The target is a CHY-type domain-containing protein from the Saccharomycetales, the budding yeasts, and the sequence here may cover just one domain. The starting site is its C-terminal tail, a loop that mixes charged side chains with two isoleucines. Against it lies a 66-residue minibinder made of two helices and a short closing loop.

Target sequence: MPLVLGPVVDNETRCVHYHSSLDVIAIKFKCCGRFYPCYKCHEECETHPVEKWPKAELATAQIILCGCCKSLLTFLEYSGHGDRCMSCGANFNPGCSNHYDIYFDVEKKKERITDEI

Starting binder: QHINMSDEQFDVYYNQFRRLLREIRRLEKLAKNGSKKILRRIRRLKRKARRLKRILNIWVDQQDAQ

A model of the two together, with the target as the first chain:
């Protein structure tokens, strides 16, 4: 079971930045191999920049820790199971997909168009 | 409402939307004399741009809900 670093606030890997009932993951960072609950935790604790996981590793690298059951998931297992842990059924925060491009080499999530016509 | 399109199709329509906006802005600069033909074209392009914006935003909202 990996050690989760940063300002963690409970045993399900919630942190001072994200601590809703659904904020129950930690992410292994490619740049250092350490688990943090979020990118803000990494930024506060490390002096090096975030390195994104390459596309080729998203199906095989065990990157996501479920804070509820402590299972390790690949990005594809994490993102492909309807916002639930495939091991224990815990609900994940679907809003985490808004930050995938910080951690992973995936296309930036498309945003609403606000241009006036 | 449900919009069935792929990420690639979204990008195609988004690029069309951006081109429409540029053309609308160009024509608005040219319409200084109130040409009825130019004003009619601006109005048609704006209708298409609004339709695209609506479709693209509905699709984005579907993604955020998942």
């Amino acid at each position: 079971m990996p050690l989760v670093l940063g300002p963690v606030v409970d045993n399900e890997t919630r942190c001072v930045h994200y601590h809703s009932s659904l904020d129950v993951i930690a992410i292994k960072f490619k740049c250092c191999g350490r688990f943090y609950p979020c990118y803000k935790c990494h930024e506060e604790c490390e002096t090096h920049p975030v390195e994104k996981w390459p596309k080729a590793e998203l199906a095989t690298a065990q990157i996501i820790l479920c804070g509820c059951c402590k299972s390790l998931l690949t990005f594809l297992e994490y993102s492909g199971h309807g916002d639930r842990c495939m091991s224990c059924g815990a609900n994940f925060n679907p809003g985490c997909s808004n930050h995938y491009d910080i951690y992973f080499d995936v296309e930036k999530k498309k945003e609403r168009i606000t241009d006036e016509i | 409402q449900h919009i069935n399109m792929s990420d690639e199709q979204f990008d195609v329509y988004y690029n069309q939307f951006r081109r429409l906006l540029r053309e609308i802005r160009r024509l608005e600069k040219l319409a200084k004399n109130g040409s009825k033909k130019i004003l009619r074209r601006i109005r048609r392009l704006k209708r298409k741009a609004r339709r695209l914006k609506r479709i693209l935003n509905i699709w984005v909202d579907q993604q955020d809900a998942q």

All structures and binding outcomes here come from computation, not measurement. Each trial makes substitutions in the template, the best design so far, and is compared with it.

At the start, the target's Ile113 and Ile117 nestle against both binder helices. The binder's Asp11, Arg18, Asp61 and Asp64 form salt bridges with the target's Lys110, Asp115, Arg112 and Lys109, respectively.

## Trial 1: Position 10

Changing phenylalanine 10 to tyrosine, in the first helix, leaves the modelled interaction about the same. Either ring rests against the target's Lys110, and the added hydroxyl finds no hydrogen-bond partner. The binder shifts, bringing its Asp64 to the target's Tyr18 while its Asp7 leaves Lys110. The starting design remains the template.

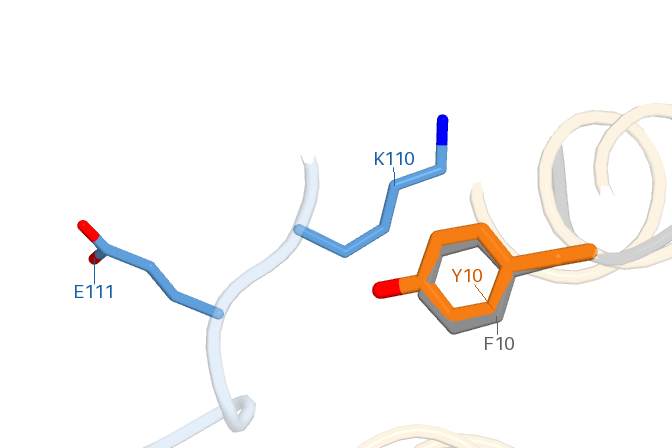
Phenylalanine 10 to tyrosine beside Lys110 and Glu111, with the old side chain gray, the new one orange and target residues blue. Only one of the repeated predictions is pictured each time, with dashes for its possible hydrogen bonds; the description keeps to bonds found in a majority of the models.

## Trial 2: Positions 14 and 50

Tyrosine 14 to lysine and arginine 50 to valine, one in each helix, make no real difference to the modelled interaction. Although the pose shifts, position 14 still touches the target's Ile113 and position 50 its Ile117. Lysine's carbon chain and valine's small branch can both offer nonpolar surface to an isoleucine, which may explain the tolerance. Neither is kept.

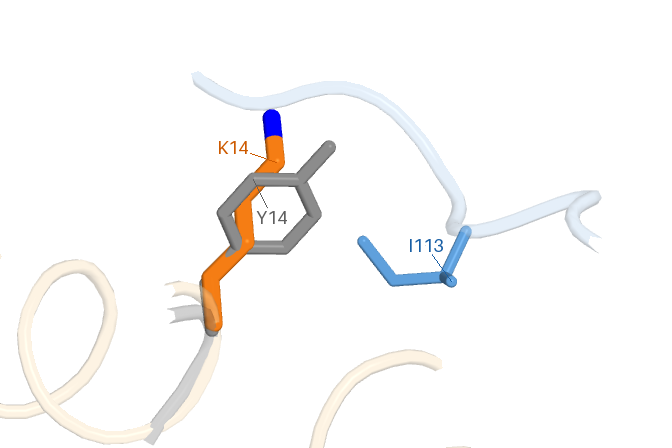
Tyrosine 14 to lysine, next to the target's Ile113.

## Trial 3: Positions 7 and 21

With aspartate 7 to asparagine and leucine 21 to phenylalanine, both in the first helix, the modelled interaction holds steady. Asn7 removes a negative charge near the target's Glu107 and still touches its Lys110. In a shifted pose, the larger Phe21 reaches the target's Ile117 as well as Asp115. Both look helpful on paper, yet the template stands.

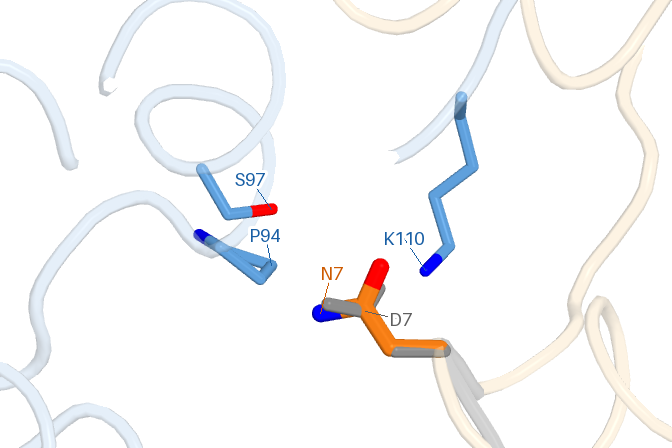
Aspartate 7 to asparagine, with the target's Pro94, Ser97 and Lys110.

## Trial 4: Positions 21 and 24

Leucine 21 to asparagine and isoleucine 24 to leucine leave the modelled interaction essentially unchanged. Asn21 only grazes the target's Asp115, where leucine packed, and position 24 stays at the fringe of the target's Ile117. The binder moves, and its Arg25 loses a hydrogen bond to the target's Glu116 backbone while its loop gains contacts, perhaps in compensation. The pair is set aside.

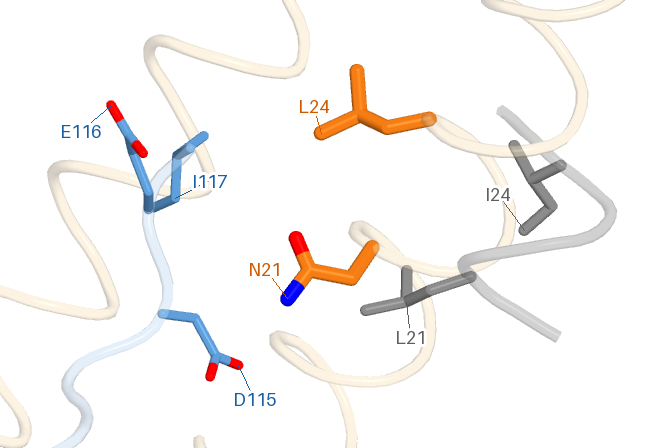
Leucine 21 to asparagine and isoleucine 24 to leucine, near the target's Asp115, Glu116 and Ile117.

## Trial 5: Positions 63 and 66

In the closing loop, glutamine 63 to leucine and glutamine 66 to arginine bring no appreciable change in the modelled interaction. Neither glutamine had a steady partner. Leu63 now leans on the target's Lys109, while Arg66 meets its Tyr18 and Cys96 and forms a salt bridge with its Asp23. The new contacts do not explain the flat result, and the template stays.

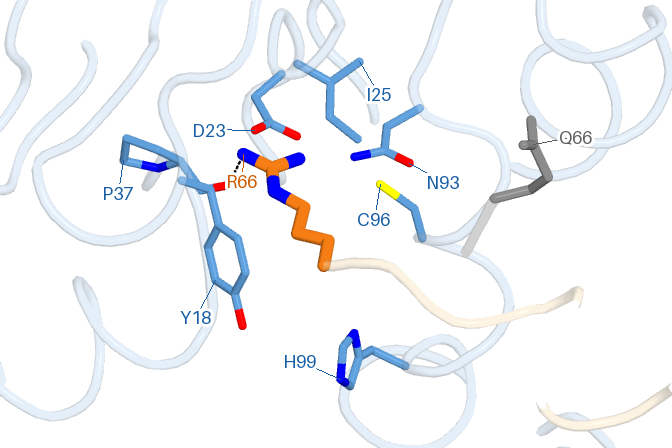
Glutamine 66 to arginine among target residues including Tyr18, Asp23 and Cys96.

## Trial 6: Positions 7 and 57

After aspartate 7 to glutamate and asparagine 57 to threonine, the modelled interaction is about level. Glu7 has no lasting target contact. In the second helix, Thr57 merely brushes the target's Ile113, giving up asparagine's hydrogen bond to that backbone and its packing on Arg112. The pose shifts and the binder's Asp11 loses its salt bridge, though new loop hydrogen bonds to the target's Asn98 and Tyr18 may offset the losses. Neither substitution carries forward.

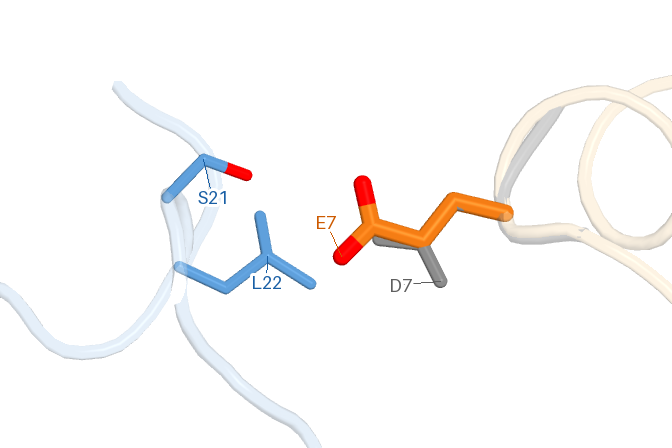
Aspartate 7 to glutamate, with the target's Ser21 and Leu22.

## Trial 7: Positions 53 and 60

Lysine 53 to alanine and valine 60 to asparagine, both in the second helix, make the modelled interaction weaker. In the template, Lys53 spans the target's Ile113 and Ile117 and hydrogen-bonds to its Asp115 backbone, while Val60 lies against its Lys110, Glu111 and Arg112. The variant has no reliable pose, so its contacts cannot be read. Losing nonpolar surface at two points is a plausible cause, and the pair is dropped.

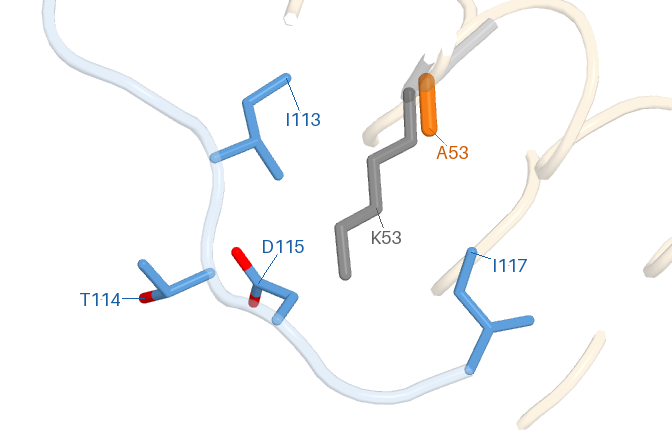
Lysine 53 to alanine, laid onto the template's pose beside the target's Ile113, Thr114, Asp115 and Ile117.

## Trial 8: Positions 60 and 65

With valine 60 to leucine and alanine 65 to glycine, the modelled interaction gets stronger. Leu60 packs against the target's Arg112 and Ile113 as the binder shifts and its Phe10 leaves Lys110. In the loop, where Ala65 had no steady partner, the Gly65 backbone hydrogen-bonds to the target's His99.

The rest of the loop settles onto the target's folded body too. The binder's Gln63 bonds to Asn98, its Asp64 to Tyr18 and Asn93, and its Gln66 to the backbones of Thr13, Val24, Ile25 and Pro37. Glycine's flexibility may permit this fit, though the two substitutions cannot be separated. This design becomes the template.

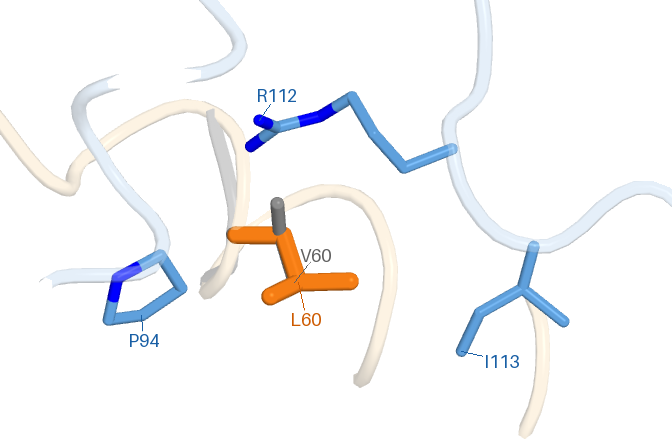
Valine 60 to leucine, with the target's Pro94, Arg112 and Ile113.

## Trial 9: Positions 60 and 66

Leucine 60 to isoleucine, together with glutamine 66 to serine, weakens the modelled interaction. Ile60 touches the target's Glu111 and Arg112 but misses Ile113. Ser66 keeps bonds to the target's Pro37 and Tyr103 while losing those to Thr13, Val24 and Ile25. Serine is probably too short to span this pocket, although isoleucine may share the blame. The template is unchanged.

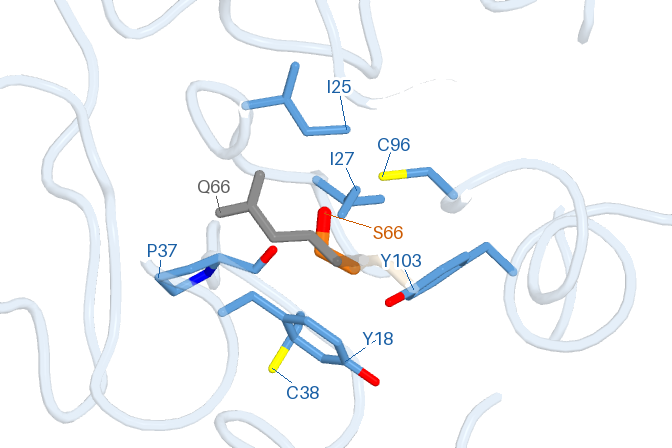
Glutamine 66 to serine among target residues including Tyr18, Ile25, Pro37 and Tyr103.

## Trial 10: Position 65

Glycine 65 to serine, on its own, makes the modelled interaction weaker. Ser65 keeps the backbone bond to the target's His99 and adds packing against its Asn93, Gly95 and Cys96. However, the neighboring Gln63 and Asp64 lose their backbone bonds to the target's Asn98 and Asn93. Even a small side chain seems to push the loop out of place, so glycine stays.

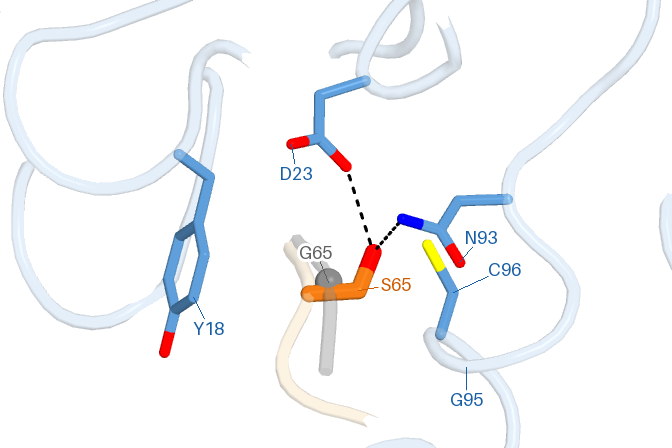
Glycine 65 to serine, near the target's Asn93, Gly95 and Cys96.

## Trial 11: Positions 64 and 66

When aspartate 64 goes to asparagine and glutamine 66 to methionine, the modelled interaction gets weaker. Asn64 loses the hydrogen bonds to the target's Tyr18 and Asn93, and Met66 makes no stable contact. Methionine has roughly glutamine's reach but no amide to satisfy backbone groups, and asparagine lacks aspartate's charge. Either could help release the loop, and both are discarded.

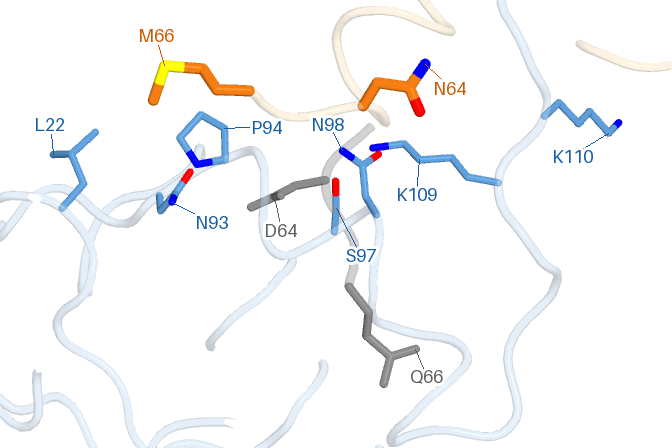
Glutamine 66 to methionine and aspartate 64 to asparagine, with target residues including Asn93, Asn98 and Lys109.

## Trial 12: Positions 63 and 66

Glutamine 63 to histidine and glutamine 66 to arginine give a weaker modelled interaction. His63 loses glutamine's packing on the target's Pro94 and its backbone bond to Asn98. Arg66 fills the pocket and hydrogen-bonds widely, including to the target's Thr13, Ile25 and Pro37, but the binder's Asp64 lets go of Asn93. A well-connected last residue apparently cannot make up for a looser loop before it. The template holds.

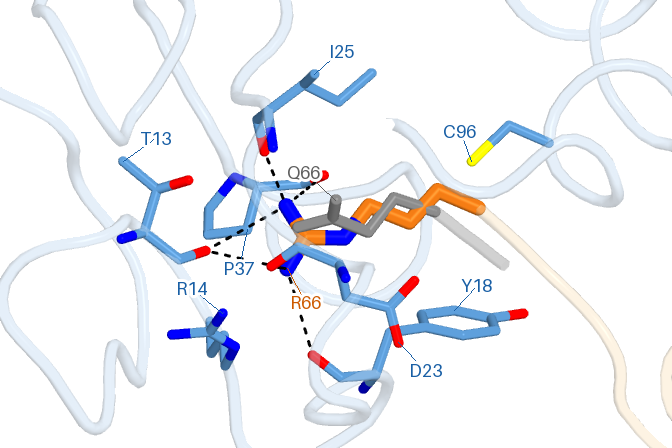
Glutamine 66 to arginine among target residues including Thr13, Tyr18, Asp23 and Pro37.

## Trial 13: Position 10

Phenylalanine 10 to tyrosine, now on the template carrying Leu60 and Gly65, makes the modelled interaction much stronger. Phe10 had no steady contact here, whereas Tyr10 packs on the target's Lys110. The binder's Asp11 regains its salt bridge to that lysine and its Trp59 packs there again, though a few contacts farther along the tail are lost.

Aromatic rings suit lysine's long, positively charged side chain, but the contacts do not show why the hydroxyl helps. The same substitution was neutral in trial 1, so its value depends on the surrounding design. This variant is the new template.

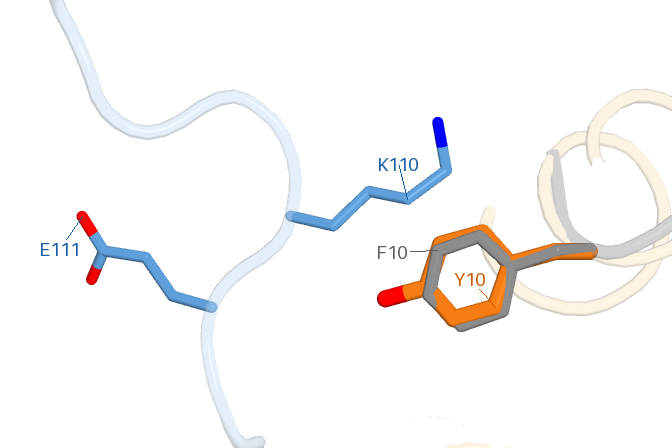
Phenylalanine 10 to tyrosine, beside the target's Lys110 and Glu111.

## Trial 14: Position 53

The modelled interaction gets weaker with lysine 53 to tryptophan. Trp53 still covers the target's Ile113 and Ile117, but its hydrogen bond goes to the backbone of Ile113 instead of Asp115. Lysine probably fits better because it combines a slim nonpolar stem with a flexible, positive tip near the tail's acidic end. Lys53 is retained.

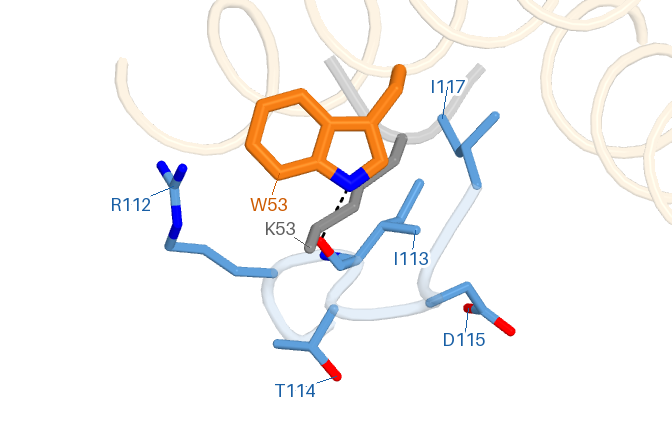
Lysine 53 to tryptophan, along the target's tail at Ile113, Asp115 and Ile117.

## Trial 15: Positions 14 and 65

Tyrosine 14 to phenylalanine plus glycine 65 to alanine leaves the modelled interaction weaker. Phe14 packs on the target's Ile113 just as tyrosine did, though the binder's Asp11 loses its salt bridge. Ala65 behaves like the earlier serine, touching the target's Asn93, Gly95 and Cys96 while the same two neighboring backbone bonds disappear. That repetition makes position 65 the likelier cause. Neither substitution is adopted.

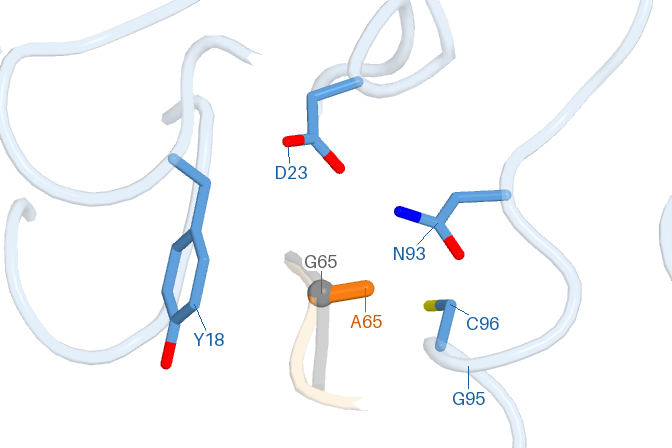
Glycine 65 to alanine, near the target's Asn93, Gly95 and Cys96.

## Trial 16: Positions 11 and 60

With aspartate 11 to glutamine and leucine 60 to alanine, the modelled interaction becomes much weaker. Neutral Gln11 gives up the salt bridge to the target's Lys110 and meets its Leu22 and Asn91 instead. Ala60 touches the target's Pro94, whereas this template's leucine rests on Lys110 and Glu111. The binder's Tyr10 and Trp59 also leave Lys110, suggesting that the pair dismantles the whole cluster around that lysine. The template stays.

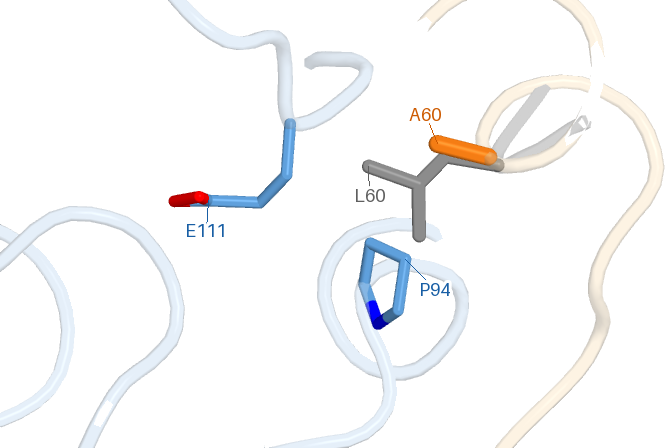
Leucine 60 to alanine, with the target's Pro94 and Glu111.

## Trial 17: Positions 21 and 63

Leucine 21 to tyrosine and glutamine 63 to arginine make the modelled interaction stronger. Tyr21 lies against the target's Asp115, as leucine did. Arg63 preserves the backbone bond to the target's Asn98, packs on its Pro94 and Gly95, and adds hydrogen bonds to Ser97 and the Pro94 backbone. Arginine's reach and multiple hydrogen-bond donors suit this surface and may account for the gain, though neither substitution is tested alone. Both enter the template.

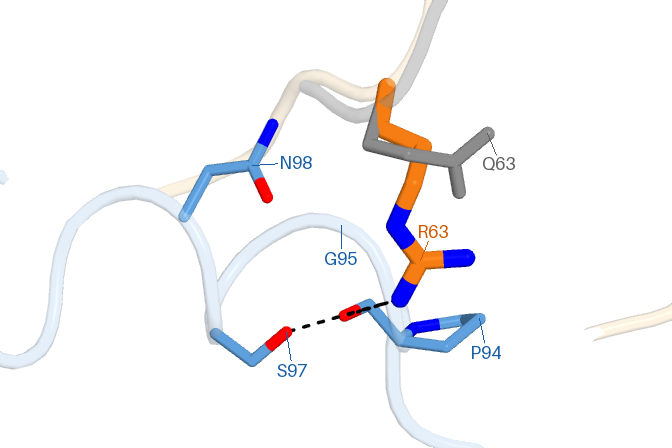
Glutamine 63 to arginine, beside the target's Pro94, Gly95, Ser97 and Asn98.

## Trial 18: Position 60

Leucine 60 to aspartate makes the modelled interaction far weaker. Leu60 packs along the target's Lys110, Glu111 and Arg112, with a backbone bond to Asn98, while Asp60 only skims Glu111 and Arg112. The binder's Asp7 and Tyr10 lose Lys110 as well. Despite the positive charges nearby, this spot seems to need nonpolar bulk against the stems of those side chains. Leucine stays.

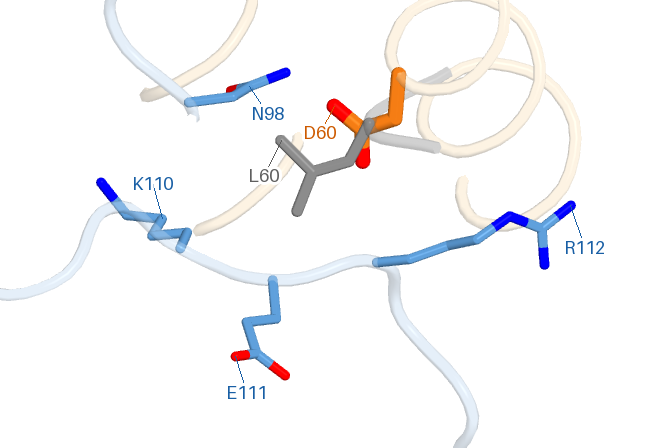
Leucine 60 to aspartate, with the target's Asn98, Lys110, Glu111 and Arg112.

## What this target wants

The best design comes from trial 17 and differs from the start by Tyr10, Tyr21, Leu60, Arg63 and Gly65. Its modelled interaction is much stronger than the starting design's, and its interface is predicted with confidence.

Final binder: QHINMSDEQYDVYYNQFRRLYREIRRLEKLAKNGSKKILRRIRRLKRKARRLKRILNIWLDQRDGQ

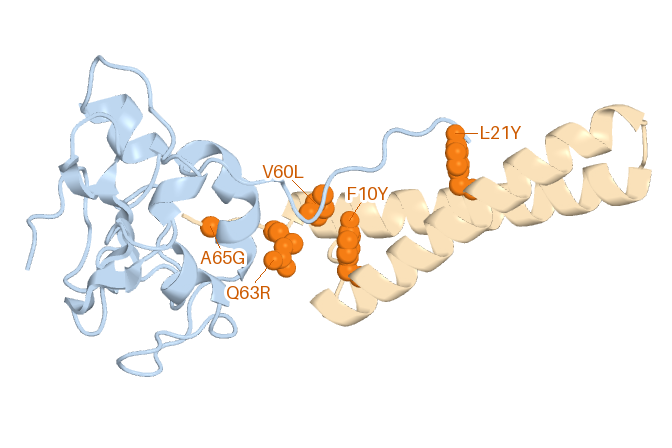
The final complex, with the target pale blue, the binder pale orange and side chains that differ from the start as orange spheres.

The predictions favor a binder that holds both the target's tail and its folded body. Around the target's Lys110, they favor tyrosine at binder position 10, an acidic residue at 11 and leucine at 60, with Trp59 alongside. Farther down the tail, they favor lysine at 53, covering both isoleucines while bonding to the backbone. Positions 7, 14, 21, 24, 50 and 57 appear more forgiving, at least on the starting design.

On the folded body, the preferred binder loop has a long hydrogen-bond donor, arginine, at 63, aspartate at 64, glycine at 65 and glutamine at 66. Only the glycine is supported by a single substitution, so the other three are less certain.

The predictions argue against aspartate at 60, a bulky ring at 53 and even a small side chain at 65. Paired substitutions also caution against short side chains at 53, 60 or 66 and a nonpolar one at 66. Added contacts are a poor guide when they cost the binder's loop its backbone hydrogen bonds.